The target is a transporter from Bacillota, or possibly one domain of it. Its binding site combines a short helical segment, a strand and several loops, including the chain's C-terminal tail.

Target sequence: MREYGPPKSPPPKTKPKKPKVSYIIDCLQSYTYVWPKHGKPFWFYPTRIEEGEVSGYRWDGKKWSFYGFDEKSISQVACYPVPTLY

The starting binder, a 72-residue miniprotein: SLKLLKQIKSRIEYYESQGVILSRNYLQNLMNLLYQIVEYKKRKGKPFTPEEEKVFQEILKMIEEEFKKLQQ

Every structure and outcome here reflects how a prediction model saw the interface, and none was measured in a lab.

At the start, binder R11, Y15 and Y26 converged on target D26. The loop after the binder's first helix ran along the target's tail, P83 to Y86, while helix 2 crossed target L28 to reach the strand from T47 to E50. Each design was made from, and compared with, the best one so far, called the parent.

The first design was Q7->L + Y15->P + V38->I + K46->R. In helix 1, Y15 had hydrogen-bonded to target D26 and lain against P83 and T84. Binder Q7 only grazed the target, and V38 and K46 had no steady contact. Computed binding went down sharply, and the binder could not be placed reliably. Proline removes the tyrosine's contacts and disrupts helices, making it the likeliest cause.

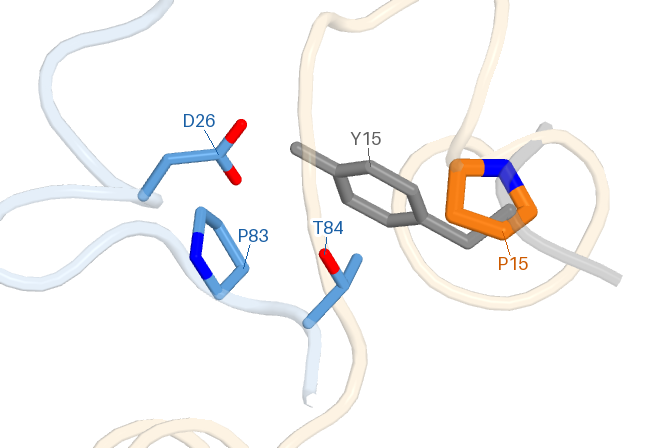
Y15->P laid onto the parent's pose by target D26, P83 and T84, with the old side chain gray, the new one orange and target residues blue. Only one of the repeated predictions is pictured each time, with dashes for its possible hydrogen bonds; the text follows the consensus of the predictions, so the two can differ.

In I8->L + L22->V + N29->V + L33->F, the first two positions were marginal contacts. On helix 2, N29 had hydrogen-bonded to the backbone of target L28, and L33 sat against target I25, L28 and I49. Computed binding fell steeply. F33 kept the same neighbours, V29 lost the hydrogen bond, and binder S23 lost its bonds to target P83. The missing polar group or the bulkier ring may have unsettled the fit.

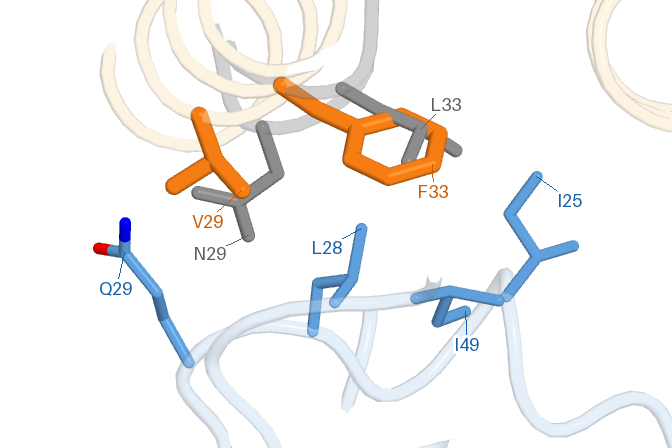
L33->F and N29->V with target I25, L28, Q29 and I49.

V20->M + I21->L changed the binder's loop, where V20 had touched target T84, and I21 had rested on target L85 and Y86, pairing backbones with L85. Computed binding went up, and this design became the parent. M20 now reached target Y86 too, and L21 added a backbone hydrogen bond to it. Methionine's length and the removal of branching next to the backbone may have let the loop follow the tail more closely.

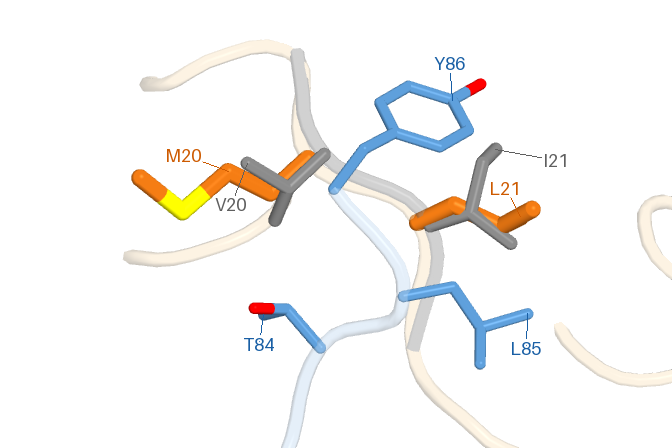
I21->L and V20->M with target T84, L85 and Y86.

Next came L21->F + L70->F. L21 had paired with the backbone of target L85 and Y86, while L70, in helix 3, just brushed L85. Computed binding went down. Both rings contacted target L85, but the backbone bond to Y86 disappeared, as did binder M20's contact with it. Extra bulk seemed a poor exchange for a close fit to the tail.

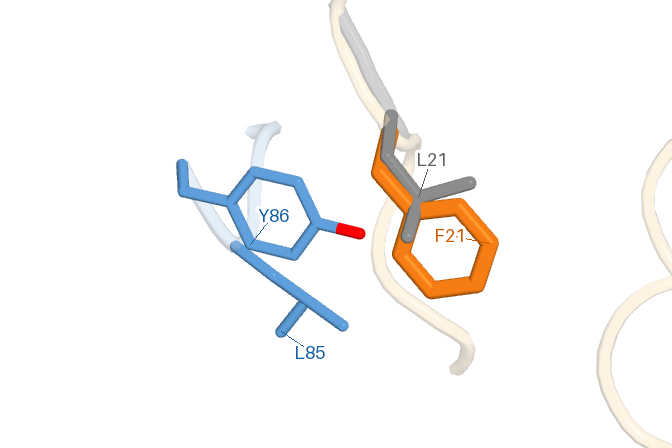
L21->F beside target L85 and Y86.

Q7->L + Y35->E replaced a glutamine that skimmed target I25 and a helix 2 tyrosine that lay on target R2. Computed binding held about level, so the parent stayed. L7 settled against target Y23 and I25, whereas E35 found no steady partner. A gain at one position may have offset a loss at the other.

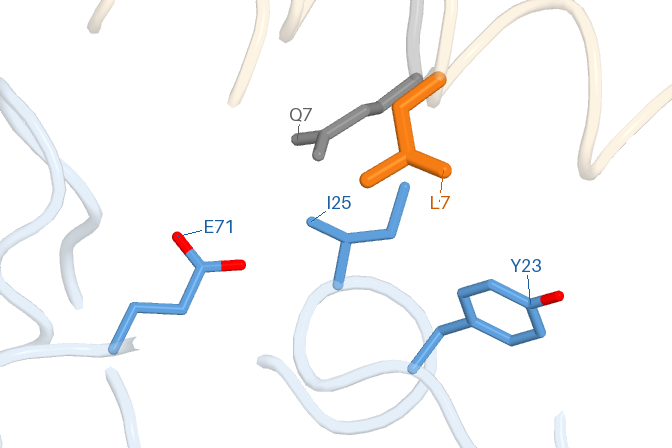
Q7->L with target Y23, I25 and E71.

At the binder's N-terminus, S1->A + L4->Q altered a serine lightly touching target E51 and a leucine resting on target I25 and I49. The result was a large drop in computed binding. A1 remained marginal, and Q4 traded the hydrophobic contacts for a hydrogen bond to the backbone of target I49. Either that trade or the missing serine hydroxyl could have been responsible.

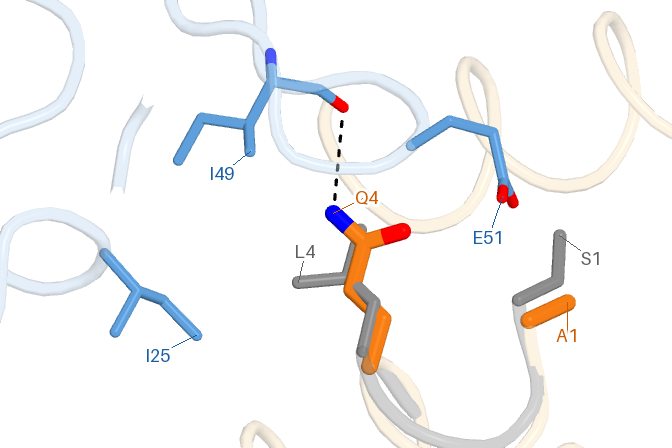
L4->Q and S1->A with target I25, I49 and E51.

L4->Q + Q7->L + N25->H + L30->R joined two earlier mutations to two in helix 2. Apart from L4, the old residues made only glancing contacts, Q7 and L30 with target I25 and N25 with target P81. Computed binding rose, and all four mutations passed into the new parent. H25 hydrogen-bonded to target S30 and the backbone of Q29, and leaned on P81. R30 and Q4 bonded to the target backbone at I25 and I49 respectively, and L7 covered target Y23 and I25. Turning loose contacts into specific ones probably helped, though no single mutation can take the credit. Q4 was evidently tolerable in this company.

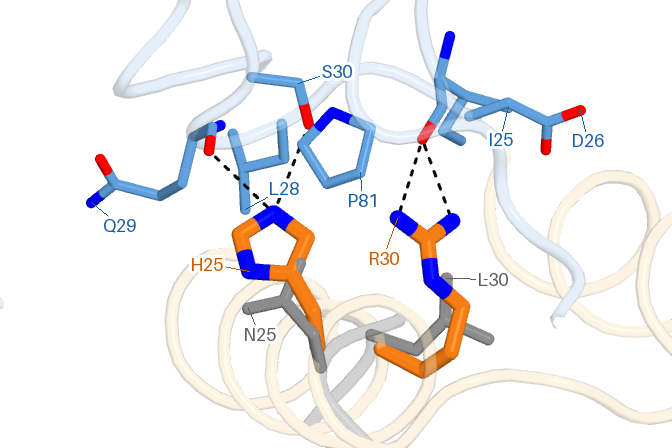
N25->H and L30->R with target I25, D26, L28, Q29, S30 and P81.

S1->A + V38->K followed. In this parent S1 hydrogen-bonded to target E51 through both backbone and side chain, while V38 had no steady contact. Computed binding dropped a long way. Neither new residue engaged the target, and binder L33 and Q36 lost contacts with target I49. Both designs containing A1 had now fared badly, suggesting that the serine mattered, although it was never changed alone.

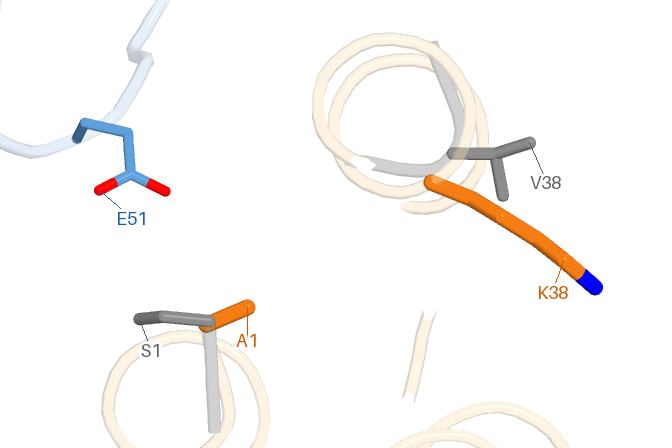
S1->A and V38->K, shown with target E51.

R11->E + H25->N + L33->M + E39->D involved R11's salt bridge to target D26, H25's bonds to target Q29 and S30, L33's hydrophobic seat and E39's faint contact with target R48. Computed binding went far down, and no dependable arrangement emerged. Placing a glutamate beside the negative D26 was a plausible cause.

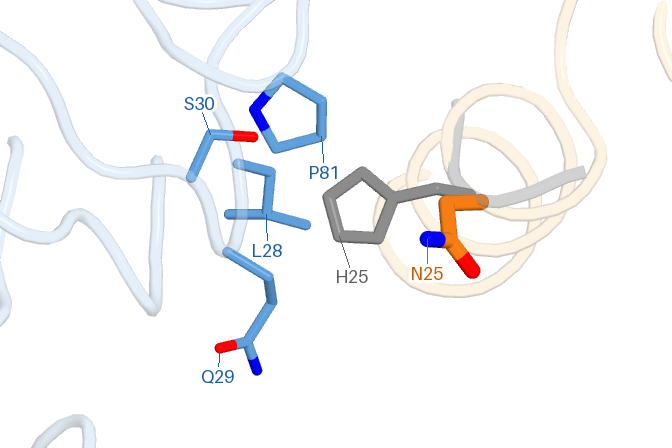
H25->N laid onto the parent's pose, with target L28, Q29, S30 and P81.

Before L7->R + N29->P, the leucine had covered target Y23 and I25, and the asparagine had bonded to the backbone of target L28. A steep fall in computed binding followed. R7 formed a salt bridge with target E71 but left the hydrophobic patch, and P29 lost the hydrogen bond. Proline may also have distorted helix 2, since binder L33 came away from target I25 and I49.

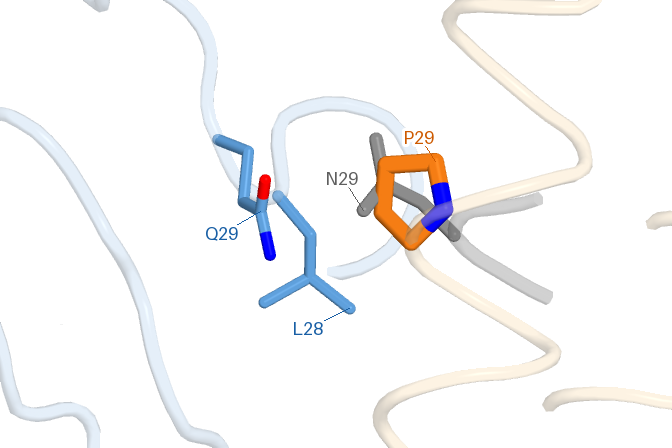
N29->P beside target L28 and Q29.

Another design was R11->E + L22->F + R30->K + Q36->I. R11 had paired with target D26, and L22 had skimmed the tail. R30 had bonded to the target backbone at I25, and Q36 at T47 and I49. Computed binding declined heavily, leaving the binder's position uncertain. Charge reversal was again a suspect, as was isoleucine, whose side chain cannot form hydrogen bonds.

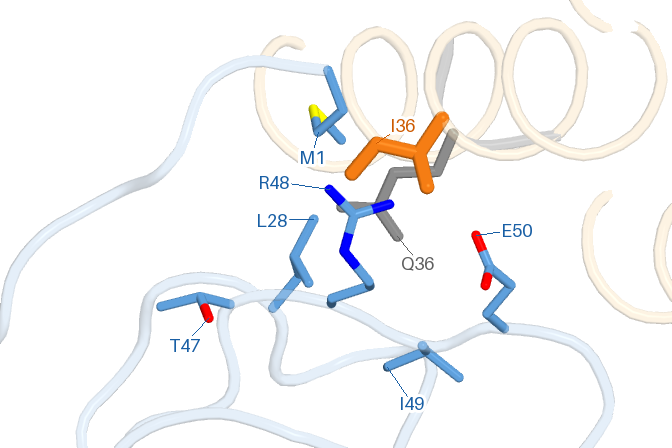
Q36->I laid onto the parent's pose, with target M1, L28 and T47 to E50.

L22->H + S23->V returned to the loop. L22 was peripheral, but S23 had held the backbone of target P83 through both its own backbone and its hydroxyl. Computed binding went down greatly. H22 had no steady partner, V23 touched only target V82, and binder Y15 slipped off target P83 and T84. The small, polar serine had probably helped align the loop with the tail.

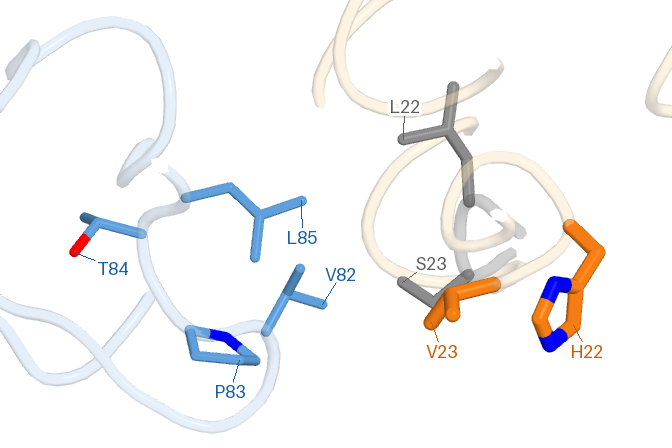
S23->V and L22->H with target V82 to L85.

L7->W + R11->M + S23->Q + Y40->R spanned the interface. The old residues had met, in order, target Y23 and I25, Y23 and D26, P83 and L85, and E50 and E51. Computed binding sank far below the parent's. With no trustworthy model of the complex, the cause was unclear, although methionine could not have kept the salt bridge to target D26.

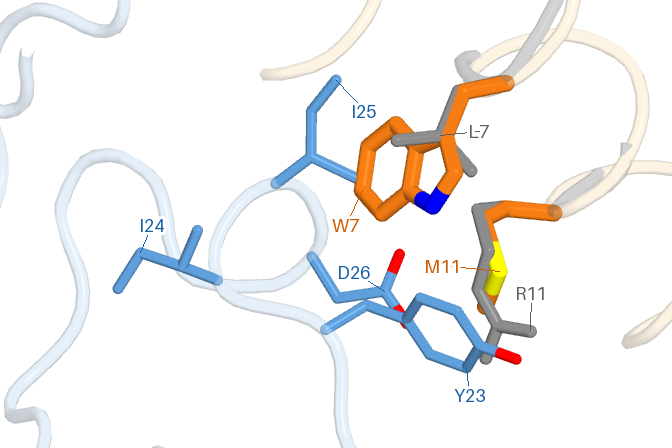
L7->W and R11->M laid onto the parent's pose, with target Y23 to D26.

In M20->I + Y26->L + N32->L + Y40->H, binder Y26 had hydrogen-bonded to target D26 and touched P83. M20 had lain on target T84 and Y86, and Y40 on target E50 and E51, while N32 grazed target Y4 and L28. Computed binding fell sharply. L32 gained contacts with target M1, L28 and Q29, but L26 met only target V82, I20 moved to P83, and H40 kept only E51. The added hydrophobic contact apparently could not make up for those losses.

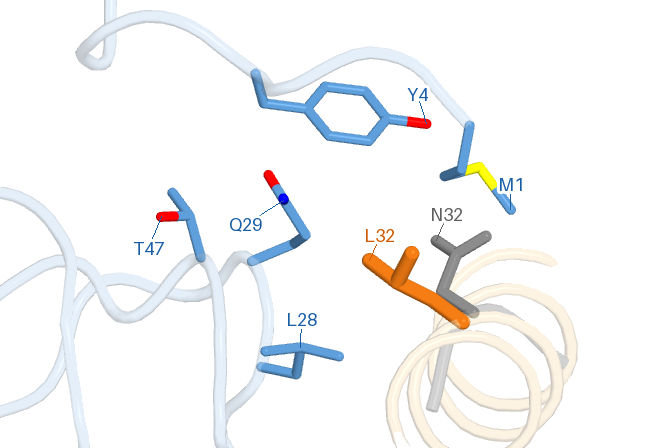
N32->L with target M1, Y4, L28, Q29 and T47.

S23->M + Q36->H replaced two side chains that bonded to the target backbone, the serine at P83 and the glutamine at T47 and I49. Computed binding went down by a wide margin, and the binder shifted. M23 kept the backbone pairing with target P83 but lacked the hydroxyl's bond, and H36 left the strand for target Y4 and Q29. Weakening two separate anchors may have allowed the movement.

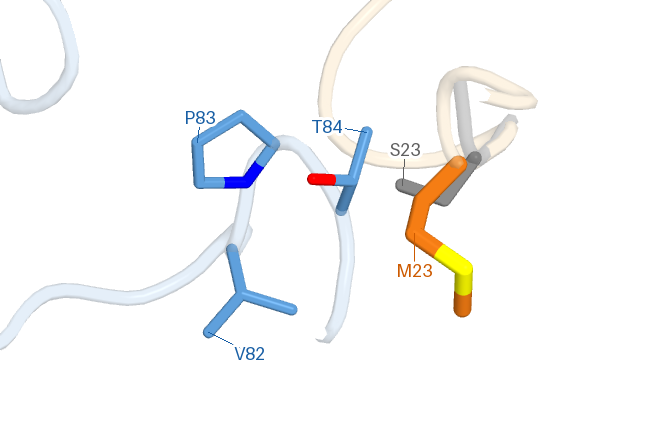
S23->M with target V82, P83 and T84, the parent laid onto the new pose.

Y15->I + L70->V exchanged the tyrosine that bridged target D26, P83 and T84, along with a leucine at the fringe of target L85. The loss in computed binding was large. I15 scarcely reached the tail and made no bond to D26, while V70 stayed marginal. Losing the tyrosine's reach and hydroxyl was the likelier explanation.

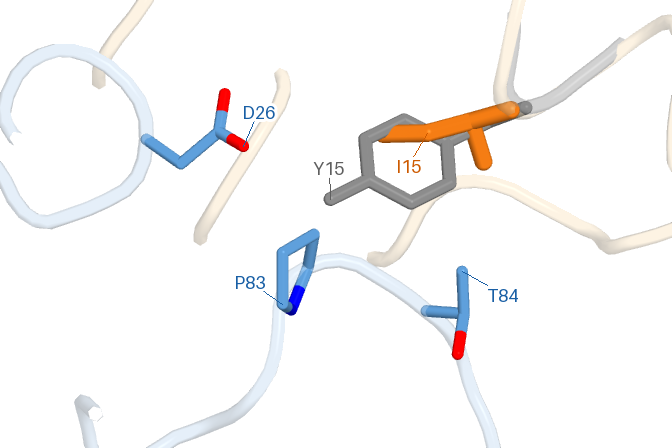
Y15->I with target D26, P83 and T84.

M20->W + L22->F + Y26->K + L33->Y altered two loop residues by the target's tail, the helix 2 tyrosine bonded to target D26, and the leucine on target I25, L28 and I49. Computed binding plunged, and the prediction gave no credible placement. Three larger rings may have crowded the interface, and lysine could not offer the tyrosine's flat surface.

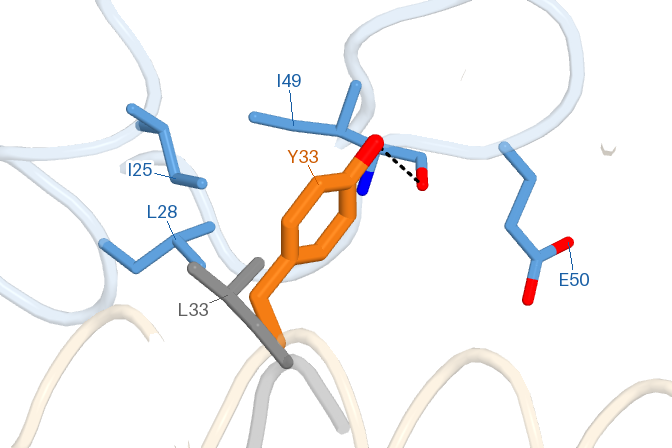
L33->Y laid onto the parent's pose, with target I25, L28, I49 and E50.

R11->H + L22->F + N29->A + R30->L changed the salt-bridge partner of target D26, the peripheral L22, and the residues bonded to the target backbone at L28 and I25. Computed binding went down severely, with no reliable structure to inspect. Histidine is short and usually neutral, and alanine and leucine are nonpolar, so three polar links were probably lost together.

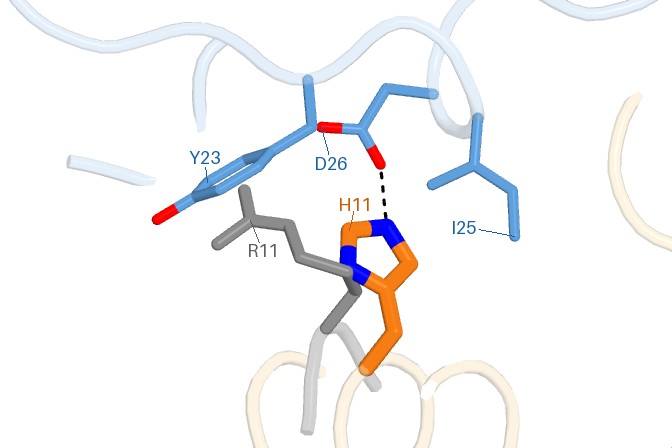
R11->H laid onto the parent's pose, with target Y23, I25 and D26.

The best design overall carried V20->M + I21->L together with L4->Q + Q7->L + N25->H + L30->R. Its computed binding was far above that of the starting binder, and its interface was predicted with confidence.

Its sequence: SLKQLKLIKSRIEYYESQGMLLSRHYLQNRMNLLYQIVEYKKRKGKPFTPEEEKVFQEILKMIEEEFKKLQQ

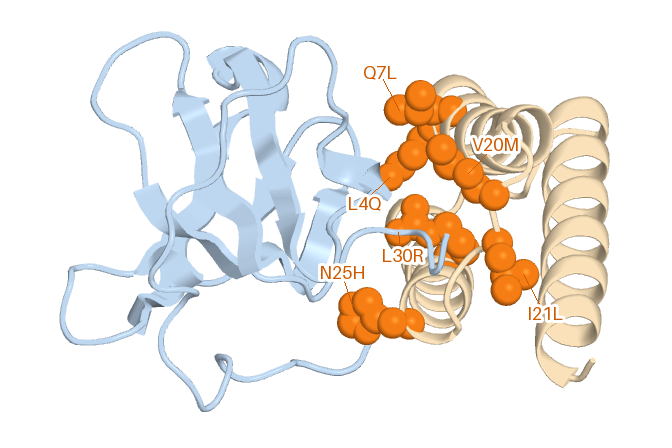
The whole final complex, with the target pale blue, the binder pale orange and side chains that differ from the start as orange spheres.

Because mutations always came in groups, the lessons for single positions are inferences. The predictions favored surrounding target D26 with an arginine at binder position 11 and tyrosines at 15 and 26. They favored moderately sized aliphatic residues, binder L7, I8 and L33, on the hydrophobic patch around target I25. Along the target's tail, the preferred binder loop had a flexible M20, a backbone-paired L21 and a small, hydrogen-bonding S23. Exposed target backbone was best met by the binder's polar Q4, H25, N29, R30 and Q36, while binder S1, Y40 and R43 met the acidic target pair E50 and E51.

The predictions disfavored designs that put proline into the binder's interface helices, removed the positive charge at 11, placed aromatic rings at 21, 22 or 33, or gave up the side-chain hydrogen bonds at 1, 15, 23, 26, 29 or 36, even when new hydrophobic contacts came in return.